The target is the DUF4362 domain-containing protein from Bacillus weihaiensis.

Target sequence: MNENELSRGVSSDFIPSVEDIVDSHGDIRNLETFFTYLEKVSEKVPETIRVVKYTTEGAPIIHDLAYDGENHIISTIDSTRDEFGQGDISRAICKSIEKEEMVDRTDYSLSGCDVVEHDRLILVEWE

Starting nanobody, numbered sequentially along the chain: DVQLVESGGGLVQPGGSLRLSCAASESLSSRDLMAWYRQGPGEQRELVAVITSDGETAYADSVKGRFTISRDNAKNMVYLLMSNLRPEDTAVYYCNRFTGGPWGQGTQVTVSS

Folding the sequences together gives this model.
């Protein structure tokens, strides 16, 4: 009987922590935590955040950003709960977070990553 | 906080190998990312390698394929196996938690032709 295996495989619905940044298709909770993180990076203070996004099917994609207080950001993208994707954990060493201001939004992206798939948007802040 | 002591450095010829060791004074946390850094003369400290508690790794481009980070949680040790060493690998090597903590004295690696 594989009830135990089924339980282990699906009983862990992912629930973001109270401090996690959660991007529900553009509705972002704890956005101020992201700005505090950017401030810590500018001050060269180590800090880690988690940004949770959802696929169109509702699977969480978990993006951890760990800053070491020097000039390195470890970007970890956990897609293991996305049954329609590759379902893996991908990790890169990145140099910076870049800000691009536009008329109606500001984009925040990773830059200088040794795995190019991590050179991508973290968040979009709408005006 | 946790004290980390680096050892195993020395003088080595190009193409040689060294194994660095990092001894932790307390048990390393299951959530700690552990890392090796290095600082060459007049340079900023740069990340060399990182390892998770479950053994996942990442490496700087300059050392990929030549260096291997590992950890032994039972012994509270982190290691860096350096192979095919080059003069540009000359630096003081430091072990630390990726997200901060006091720096140790490091261990000098000198690669001299």
């Amino acid at each position: 009987m594989n009830e135990n295996e089924l339980s282990r495989g699906v009983s862990s619905d992912f629930i973001p922590s109270v401090e996690d940044i959660v991007d529900s298709h553009g509705d972002i909770r704890n956005l101020e935590t992201f700005f505090t993180y950017l401030e810590k990076v500018s001050e060269k203070v180590p800090e880690t955040i988690r940004v949770v996004k959802y696929t169109t099917e509702g699977a969480p994609i978990i993006h951890d950003l760990a800053y070491d207080g020097e000039n390195h950001i470890i970007s970890t993208i956990d897609s293991t709960r996305d049954e329609f994707g590759q379902g893996d954990i991908s990790r890169a060493i990145c140099k910076s977070i870049e800000k691009e201001e536009m008329v109606d939004r500001t984009d925040y992206s990773l830059s200088g990553c040794d795995v190019v798939e991590h050179d991508r948007l973290i968040l979009v802040e709408w005006e | 906080d946790v004290q980390l002591v680096e050892s195993g450095g020395g003088l080595v010829q190009p193409g040689g190998s060294l194994r660095l060791s990092c001894a932790a004074s307390e048990s390393l946390s299951s959530r700690d990312l552990m890392a090796w850094y290095r600082q060459g003369p007049g340079e900023q400290r740069e990340l060399v390698a990182v390892i998770t508690s479950d053994g996942e790794t990442a490496y700087a481009d300059s050392v990929k394929g030549r260096f291997t980070i590992s950890r032994d949680n039972a012994k509270n040790m982190v290691y860096l196996l350096m192979s095919n060493l080059r003069p540009e690998d000359t630096a003081v090597y430091y072990c630390n938690r990726f997200t901060g903590g006091p720096w140790g004295q490091g261990t000098q690696v000198t690669v001299s032709s």

The structures and binding effects described here may be plausible, but all are computed rather than measured.

What happens when Glu56→Asp shortens an acidic side chain in the binder's CDR2?

Result: Predicted binding is about the same, and the starting design remains the incumbent, the best so far. Glu56 rests against the target's Arg91. Aspartate keeps the charge with less reach, but the mutant cannot be placed reliably on the target, so its contacts are unknown.

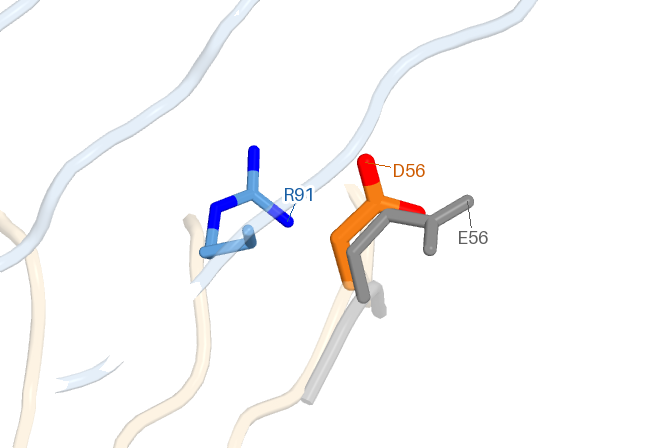
Glu56→Asp beside target Arg91, with the old side chain gray, the new one orange and target residues blue. Throughout, dashed lines are the polar contacts of just the one model drawn; only those that persist from model to model count as bonds in the text.

How does Phe98→Leu, in CDR3, fare?

Result: Computed binding goes down, so phenylalanine stays. Its ring lies against the target's Ala66, Tyr67, Asp68, His72 and Ile74. Leucine may cover this patch less well, though there is no dependable model of the mutant complex to confirm it.

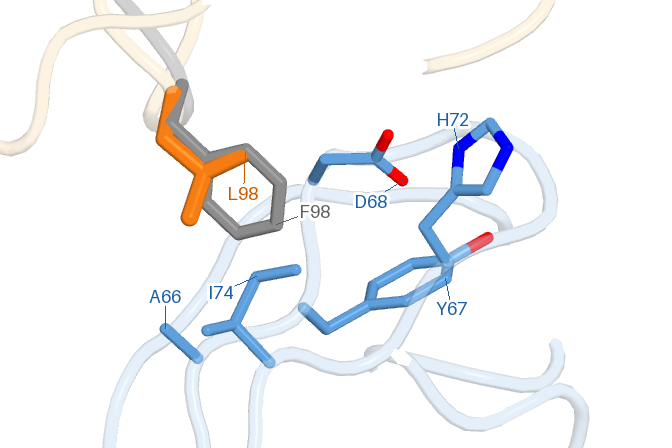
Phe98→Leu with target Ala66, Tyr67, Asp68, His72 and Ile74.

What does Thr52→Phe do in CDR2?

Result: The predicted effect is strongly positive, and this mutant becomes the incumbent. Threonine only grazes the target's Arg91, whereas phenylalanine packs against both Arg91 and Ile74. The ring probably suits the greasy isoleucine and the arginine's long side chain. Elsewhere, binder Asp54 gains a salt bridge to target Arg91, and binder Trp103 settles against target Glu70.

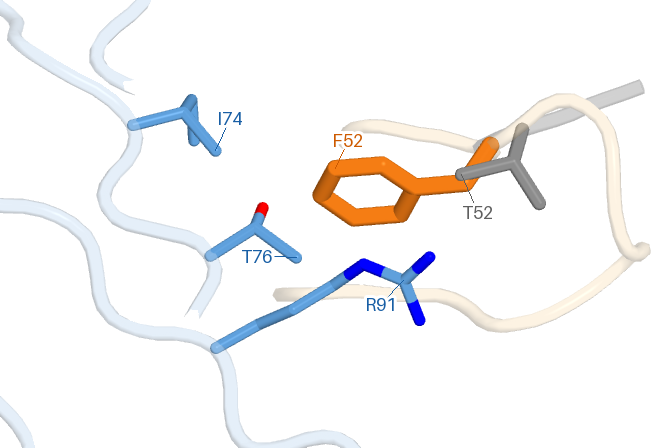
Thr52→Phe with target Ile74, Thr76 and Arg91.

What if Thr99→Gly removes a CDR3 side chain?

Result: The mutant is predicted to bind more weakly and is set aside. Threonine skims the target's Pro46, Thr48, Ala66 and Tyr67, while glycine skims Pro46, Tyr67 and Asp68, and binder Glu56 gains packing against target Arg91. These shifts do not clearly explain the loss.

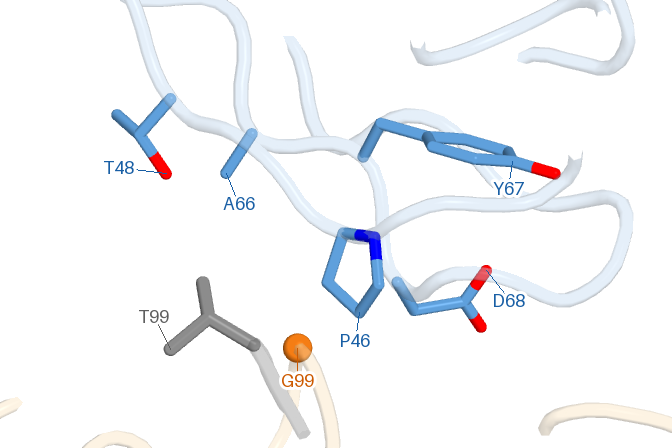
Thr99→Gly with target Pro46, Thr48, Ala66, Tyr67 and Asp68.

How does the design respond to Leu28→Ile in CDR1?

Result: Computed binding holds steady, and the incumbent stands. Neither side chain makes a lasting contact with the target, which probably explains the indifference.

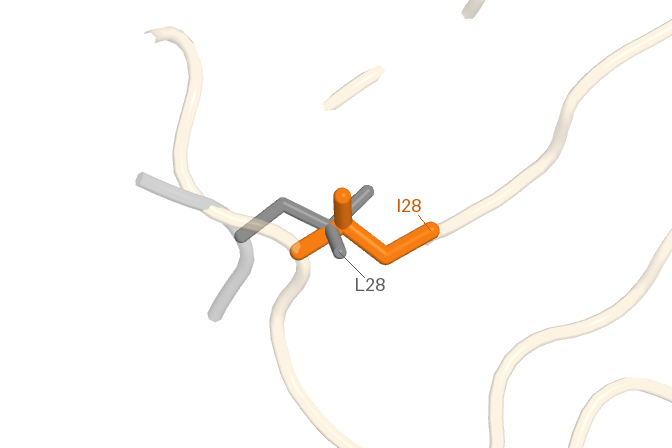
Leu28→Ile, with no target residue near enough to draw.

What comes of adding one carbon in CDR2 with Val50→Ile?

Result: The predicted effect is negative, so valine is kept. In the incumbent it just brushes the target's Ile74, and isoleucine presses against that residue more fully. The added contact does not account for a loss, although a larger side chain might crowd its neighbours.

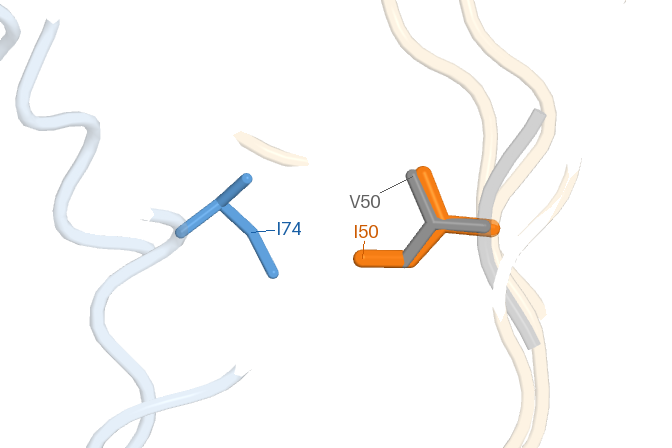
Val50→Ile beside target Ile74.

What happens when Phe98→Tyr puts a hydroxyl on the CDR3 ring?

Result: Computed binding goes down, and the incumbent is unchanged. Phenylalanine packs against the target's Ala66, Asp68, His72 and Ile74. Tyrosine trades the His72 packing for Tyr67 and hydrogen-bonds to the target backbone at Ala66, His72 and Ile74. Burying a hydroxyl means stripping away its water, a cost the new bonds may not repay.

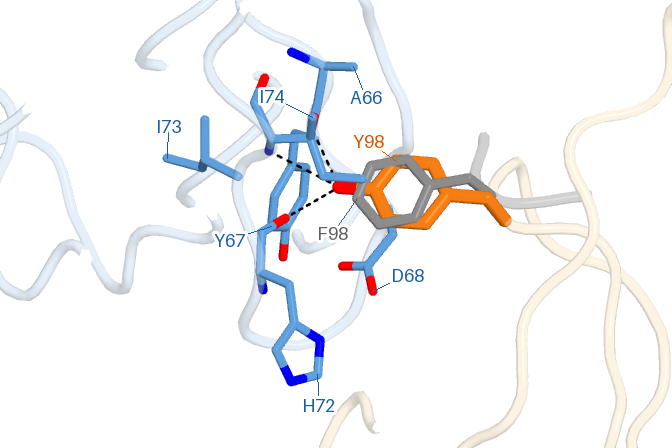
Phe98→Tyr with target Ala66, Tyr67, Asp68, His72, Ile73 and Ile74.

How do Val50→Leu and Ala58→Gly act together in CDR2?

Result: This mutant is predicted to bind far more weakly, and neither substitution is kept. Leu50 lies against the target's Ile74 and Ile93, where valine only brushes Ile74, and binder Glu56 gains a salt bridge to target Arg91. Glycine, however, gives up alanine's contact with target Ile93. That gap, a looser backbone or crowding at position 50 could be responsible, but the pair cannot tell them apart.

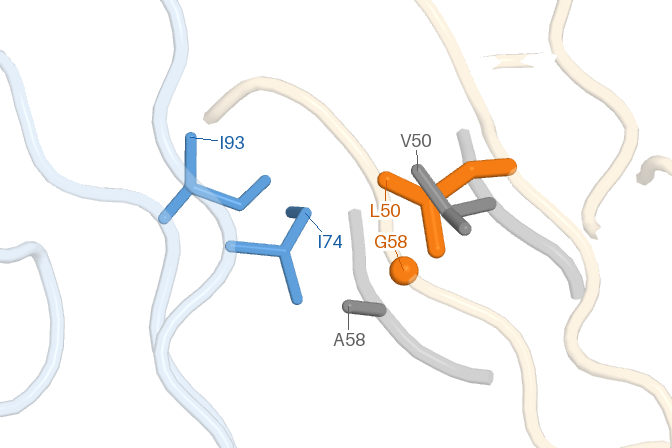
Val50→Leu and Ala58→Gly with target Ile74 and Ile93.

What is the effect of Tyr59→Ile, further along CDR2?

Result: The predicted effect is neutral, so tyrosine remains. Both residues make only glancing contact with the target's Ile93 and Asp114, suggesting that the ring contributes little to the interface.

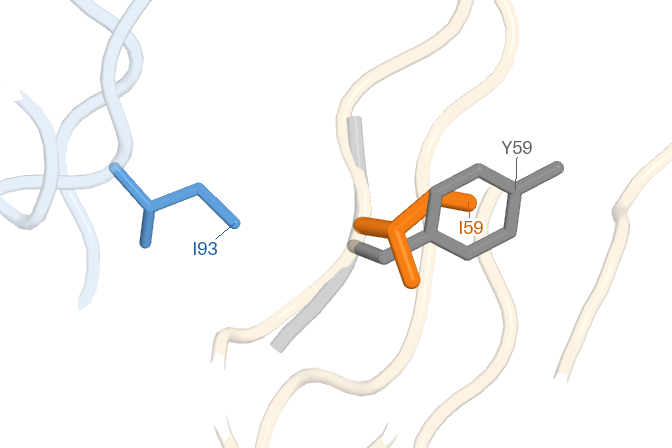
Tyr59→Ile beside target Ile93.

What if Asp54→Leu exchanges a CDR2 charge for a hydrophobic side chain?

Result: Computed binding goes down sharply, and aspartate is retained. Asp54 forms a salt bridge with the target's Arg91, while leucine finds no stable partner. The likely lesson is that this arginine needs a negative charge within reach.

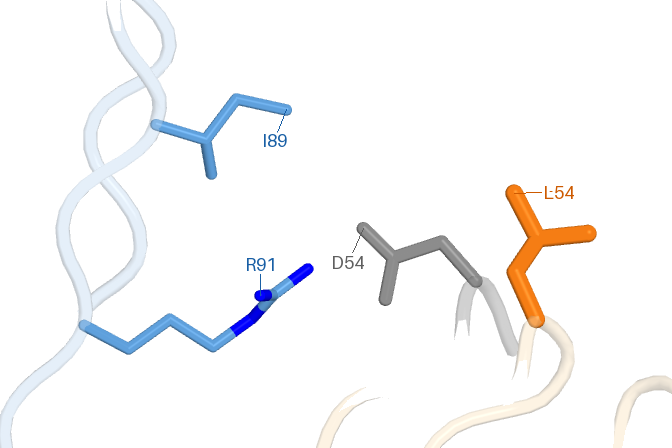
Asp54→Leu with target Ile89 and Arg91.

How does the CDR2 pair Glu56→Asp and Ala58→Leu fare?

Result: The mutant is predicted to bind more tightly, and both substitutions join Phe52 in the incumbent. Asp56 makes a salt bridge to the target's Arg91, which glutamate scarcely reaches. Alanine meets only target Ile93, whereas Leu58 spreads across Ile74, Arg91, Ala92 and Ile93. Charge pairing and fuller cover of these strands may both help. Glu56→Asp alone makes no difference in the starting design, but that design lacks Phe52, so the credit here cannot be divided.

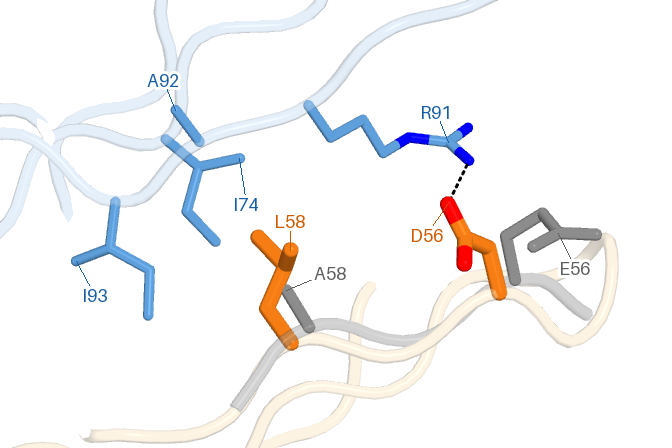
Glu56→Asp and Ala58→Leu with target Ile74, Arg91, Ala92 and Ile93.

What does Thr99→Gly do in this new incumbent?

Result: Predicted binding is essentially unchanged, and threonine stays. Light contact with the target's Pro46 and Thr48 shifts to Pro46 and Asp68. Binder Val50 loses its packing against target Ile74, as does binder Phe98 against target His72. The contacts do not reveal why glycine is tolerated this time.

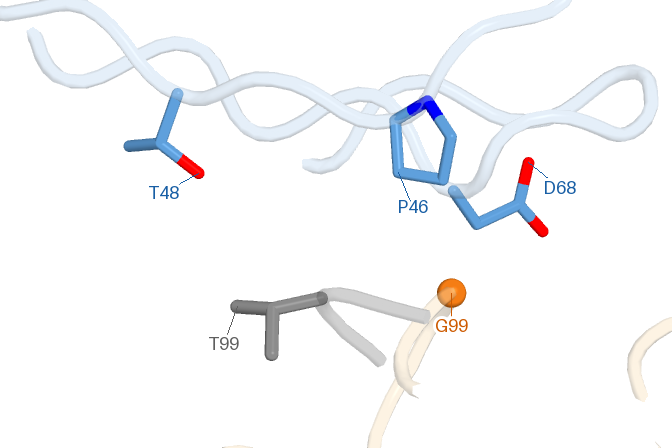
Thr99→Gly with target Pro46, Thr48 and Asp68.

What follows from combining Phe52→Tyr with Phe98→Val?

Result: Computed binding stays about level, so neither is adopted. Tyr52 keeps the packing against target Arg91 and adds a hydrogen bond to it, but leaves target Ile74. Val98 holds the target's Asp68 and Ile74 while releasing Ala66 and His72. Binder Leu47 replaces Leu58 against target Ile74, and binder Asp54 loses its salt bridge. Gains and losses may cancel, so neither substitution can be called neutral alone.

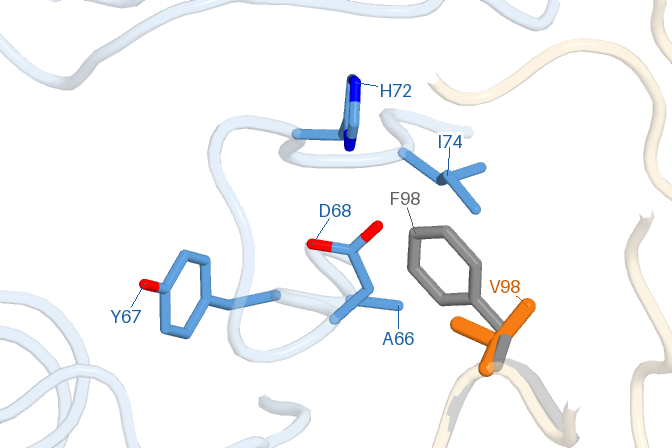
Phe98→Val with target Ala66, Tyr67, Asp68, His72 and Ile74.

How does Phe98→Tyr behave now that the binder carries Asp56 and Leu58?

Result: There is no appreciable predicted effect, and Phe98 remains. Tyrosine again hydrogen-bonds to the target backbone at Ala66, His72 and Ile74, and packs against Tyr67 in place of His72. In neither background do these extra bonds bring an advantage, which fits the idea that burying the hydroxyl has a price.

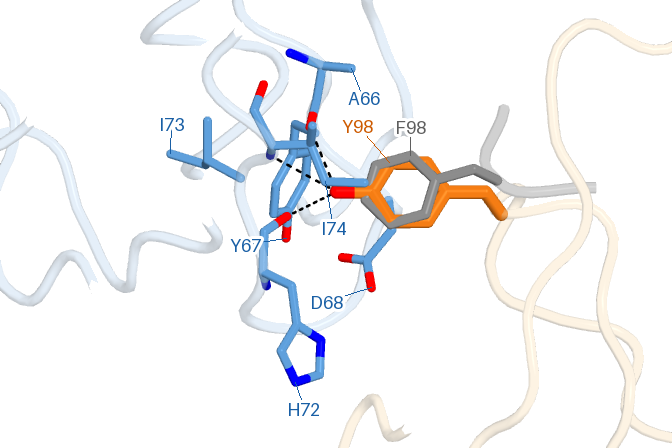
Phe98→Tyr among target Ala66, Tyr67, Asp68, His72, Ile73 and Ile74.

What if Phe52→Leu swaps the CDR2 ring for a branched chain?

Result: The mutant is predicted to bind about as tightly as the incumbent, which keeps its place. Leucine still leans on the target's Arg91 but lacks the ring's contact with Ile74. An aromatic residue seems dispensable here, perhaps because binder Leu58 now also covers that isoleucine.

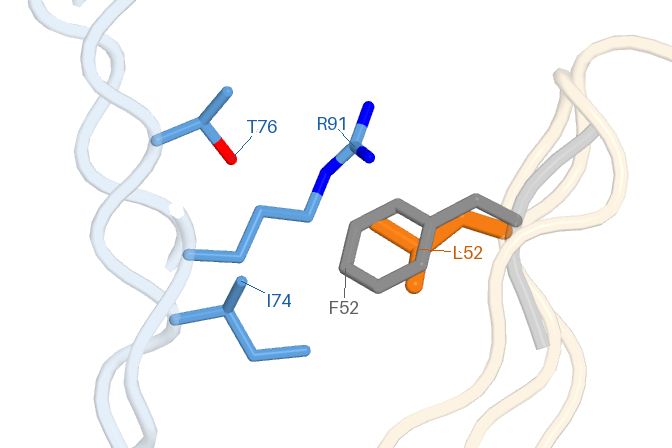
Phe52→Leu with target Ile74, Thr76 and Arg91.

How does the design respond to Leu58→Pro?

Result: The predicted effect is negative, and leucine is kept. Its contacts with the target's Ile74, Arg91, Ala92 and Ile93 disappear, and proline makes no consistent ones of its own. Lost packing is a likely cause, though proline could also distort the binder's backbone.

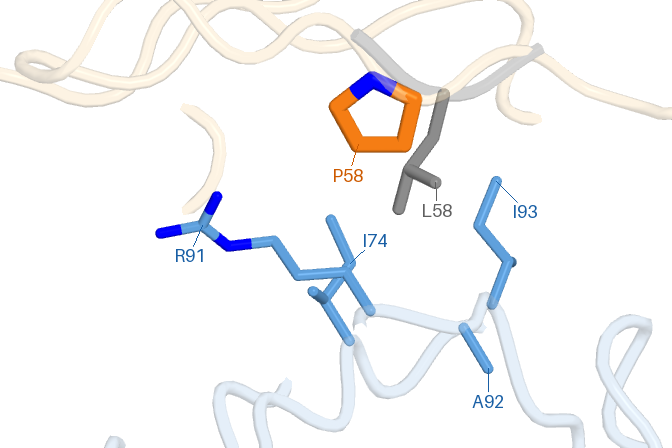
Leu58→Pro with target Ile74, Arg91, Ala92 and Ile93.

What does Leu33→Trp do in CDR1?

Result: Computed binding goes up, making this mutant the incumbent. Leucine has no regular contact with the target, whereas the larger tryptophan reaches target Ala66, whose small side chain plausibly leaves room for a broad ring. The gain comes even though binder Asp54 loses its salt bridge to target Arg91 and binder Phe98 no longer packs against target His72.

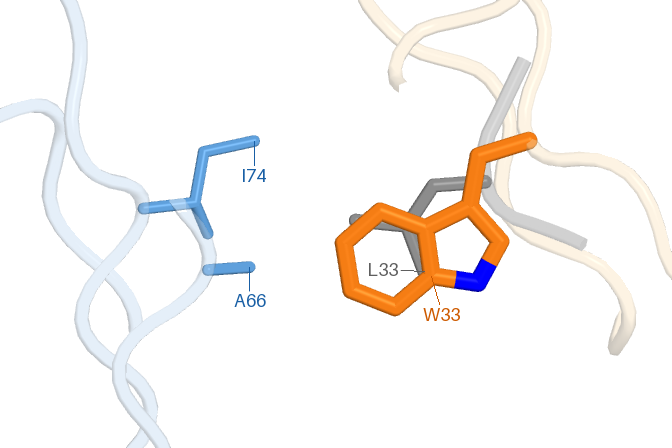
Leu33→Trp with target Ala66 and Ile74.

The best design overall carries Leu33→Trp, Thr52→Phe, Glu56→Asp and Ala58→Leu. It is predicted to bind far more tightly than the start, and its interface is modelled with confidence.

Final sequence: DVQLVESGGGLVQPGGSLRLSCAASESLSSRDWMAWYRQGPGEQRELVAVIFSDGDTLYADSVKGRFTISRDNAKNMVYLLMSNLRPEDTAVYYCNRFTGGPWGQGTQVTVSS

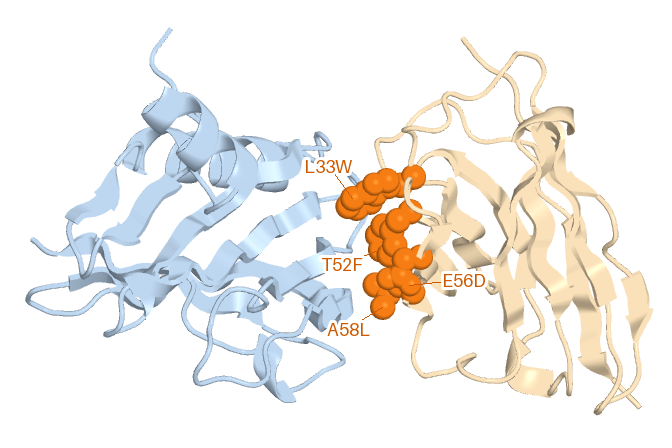
The whole final complex, with the target pale blue, the binder pale orange and side chains that differ from the start as orange spheres.

The predictions favor a binder that lays hydrophobic side chains over the target's strands. That means phenylalanine or leucine at binder position 52 against target Arg91, leucine at 58 across target Ile74, Arg91 and Ile93, and tryptophan at 33 over target Ala66. At binder position 98, nothing tried improves on phenylalanine, which covers target Ala66, Tyr67, Asp68 and Ile74. They also favor an acidic partner for target Arg91, supplied first by binder Asp54 and in the final design by Asp56.

The framework adds contacts that no substitution tests. Binder Tyr37 and Gln44 hydrogen-bond to target Asp68 and Asn71 respectively, binder Leu47 holds target His72 and Ile93, and binder Arg45 forms a salt bridge with target Glu70, against which binder Trp103 also rests.

In the binder, the predictions discourage enlarging Val50, putting proline or possibly glycine at 58, putting leucine at 98, and removing the only salt bridge to target Arg91. Tyr98 and Gly99 are at best neutral. Added contacts, even hydrogen bonds, do not by themselves promise tighter predicted binding.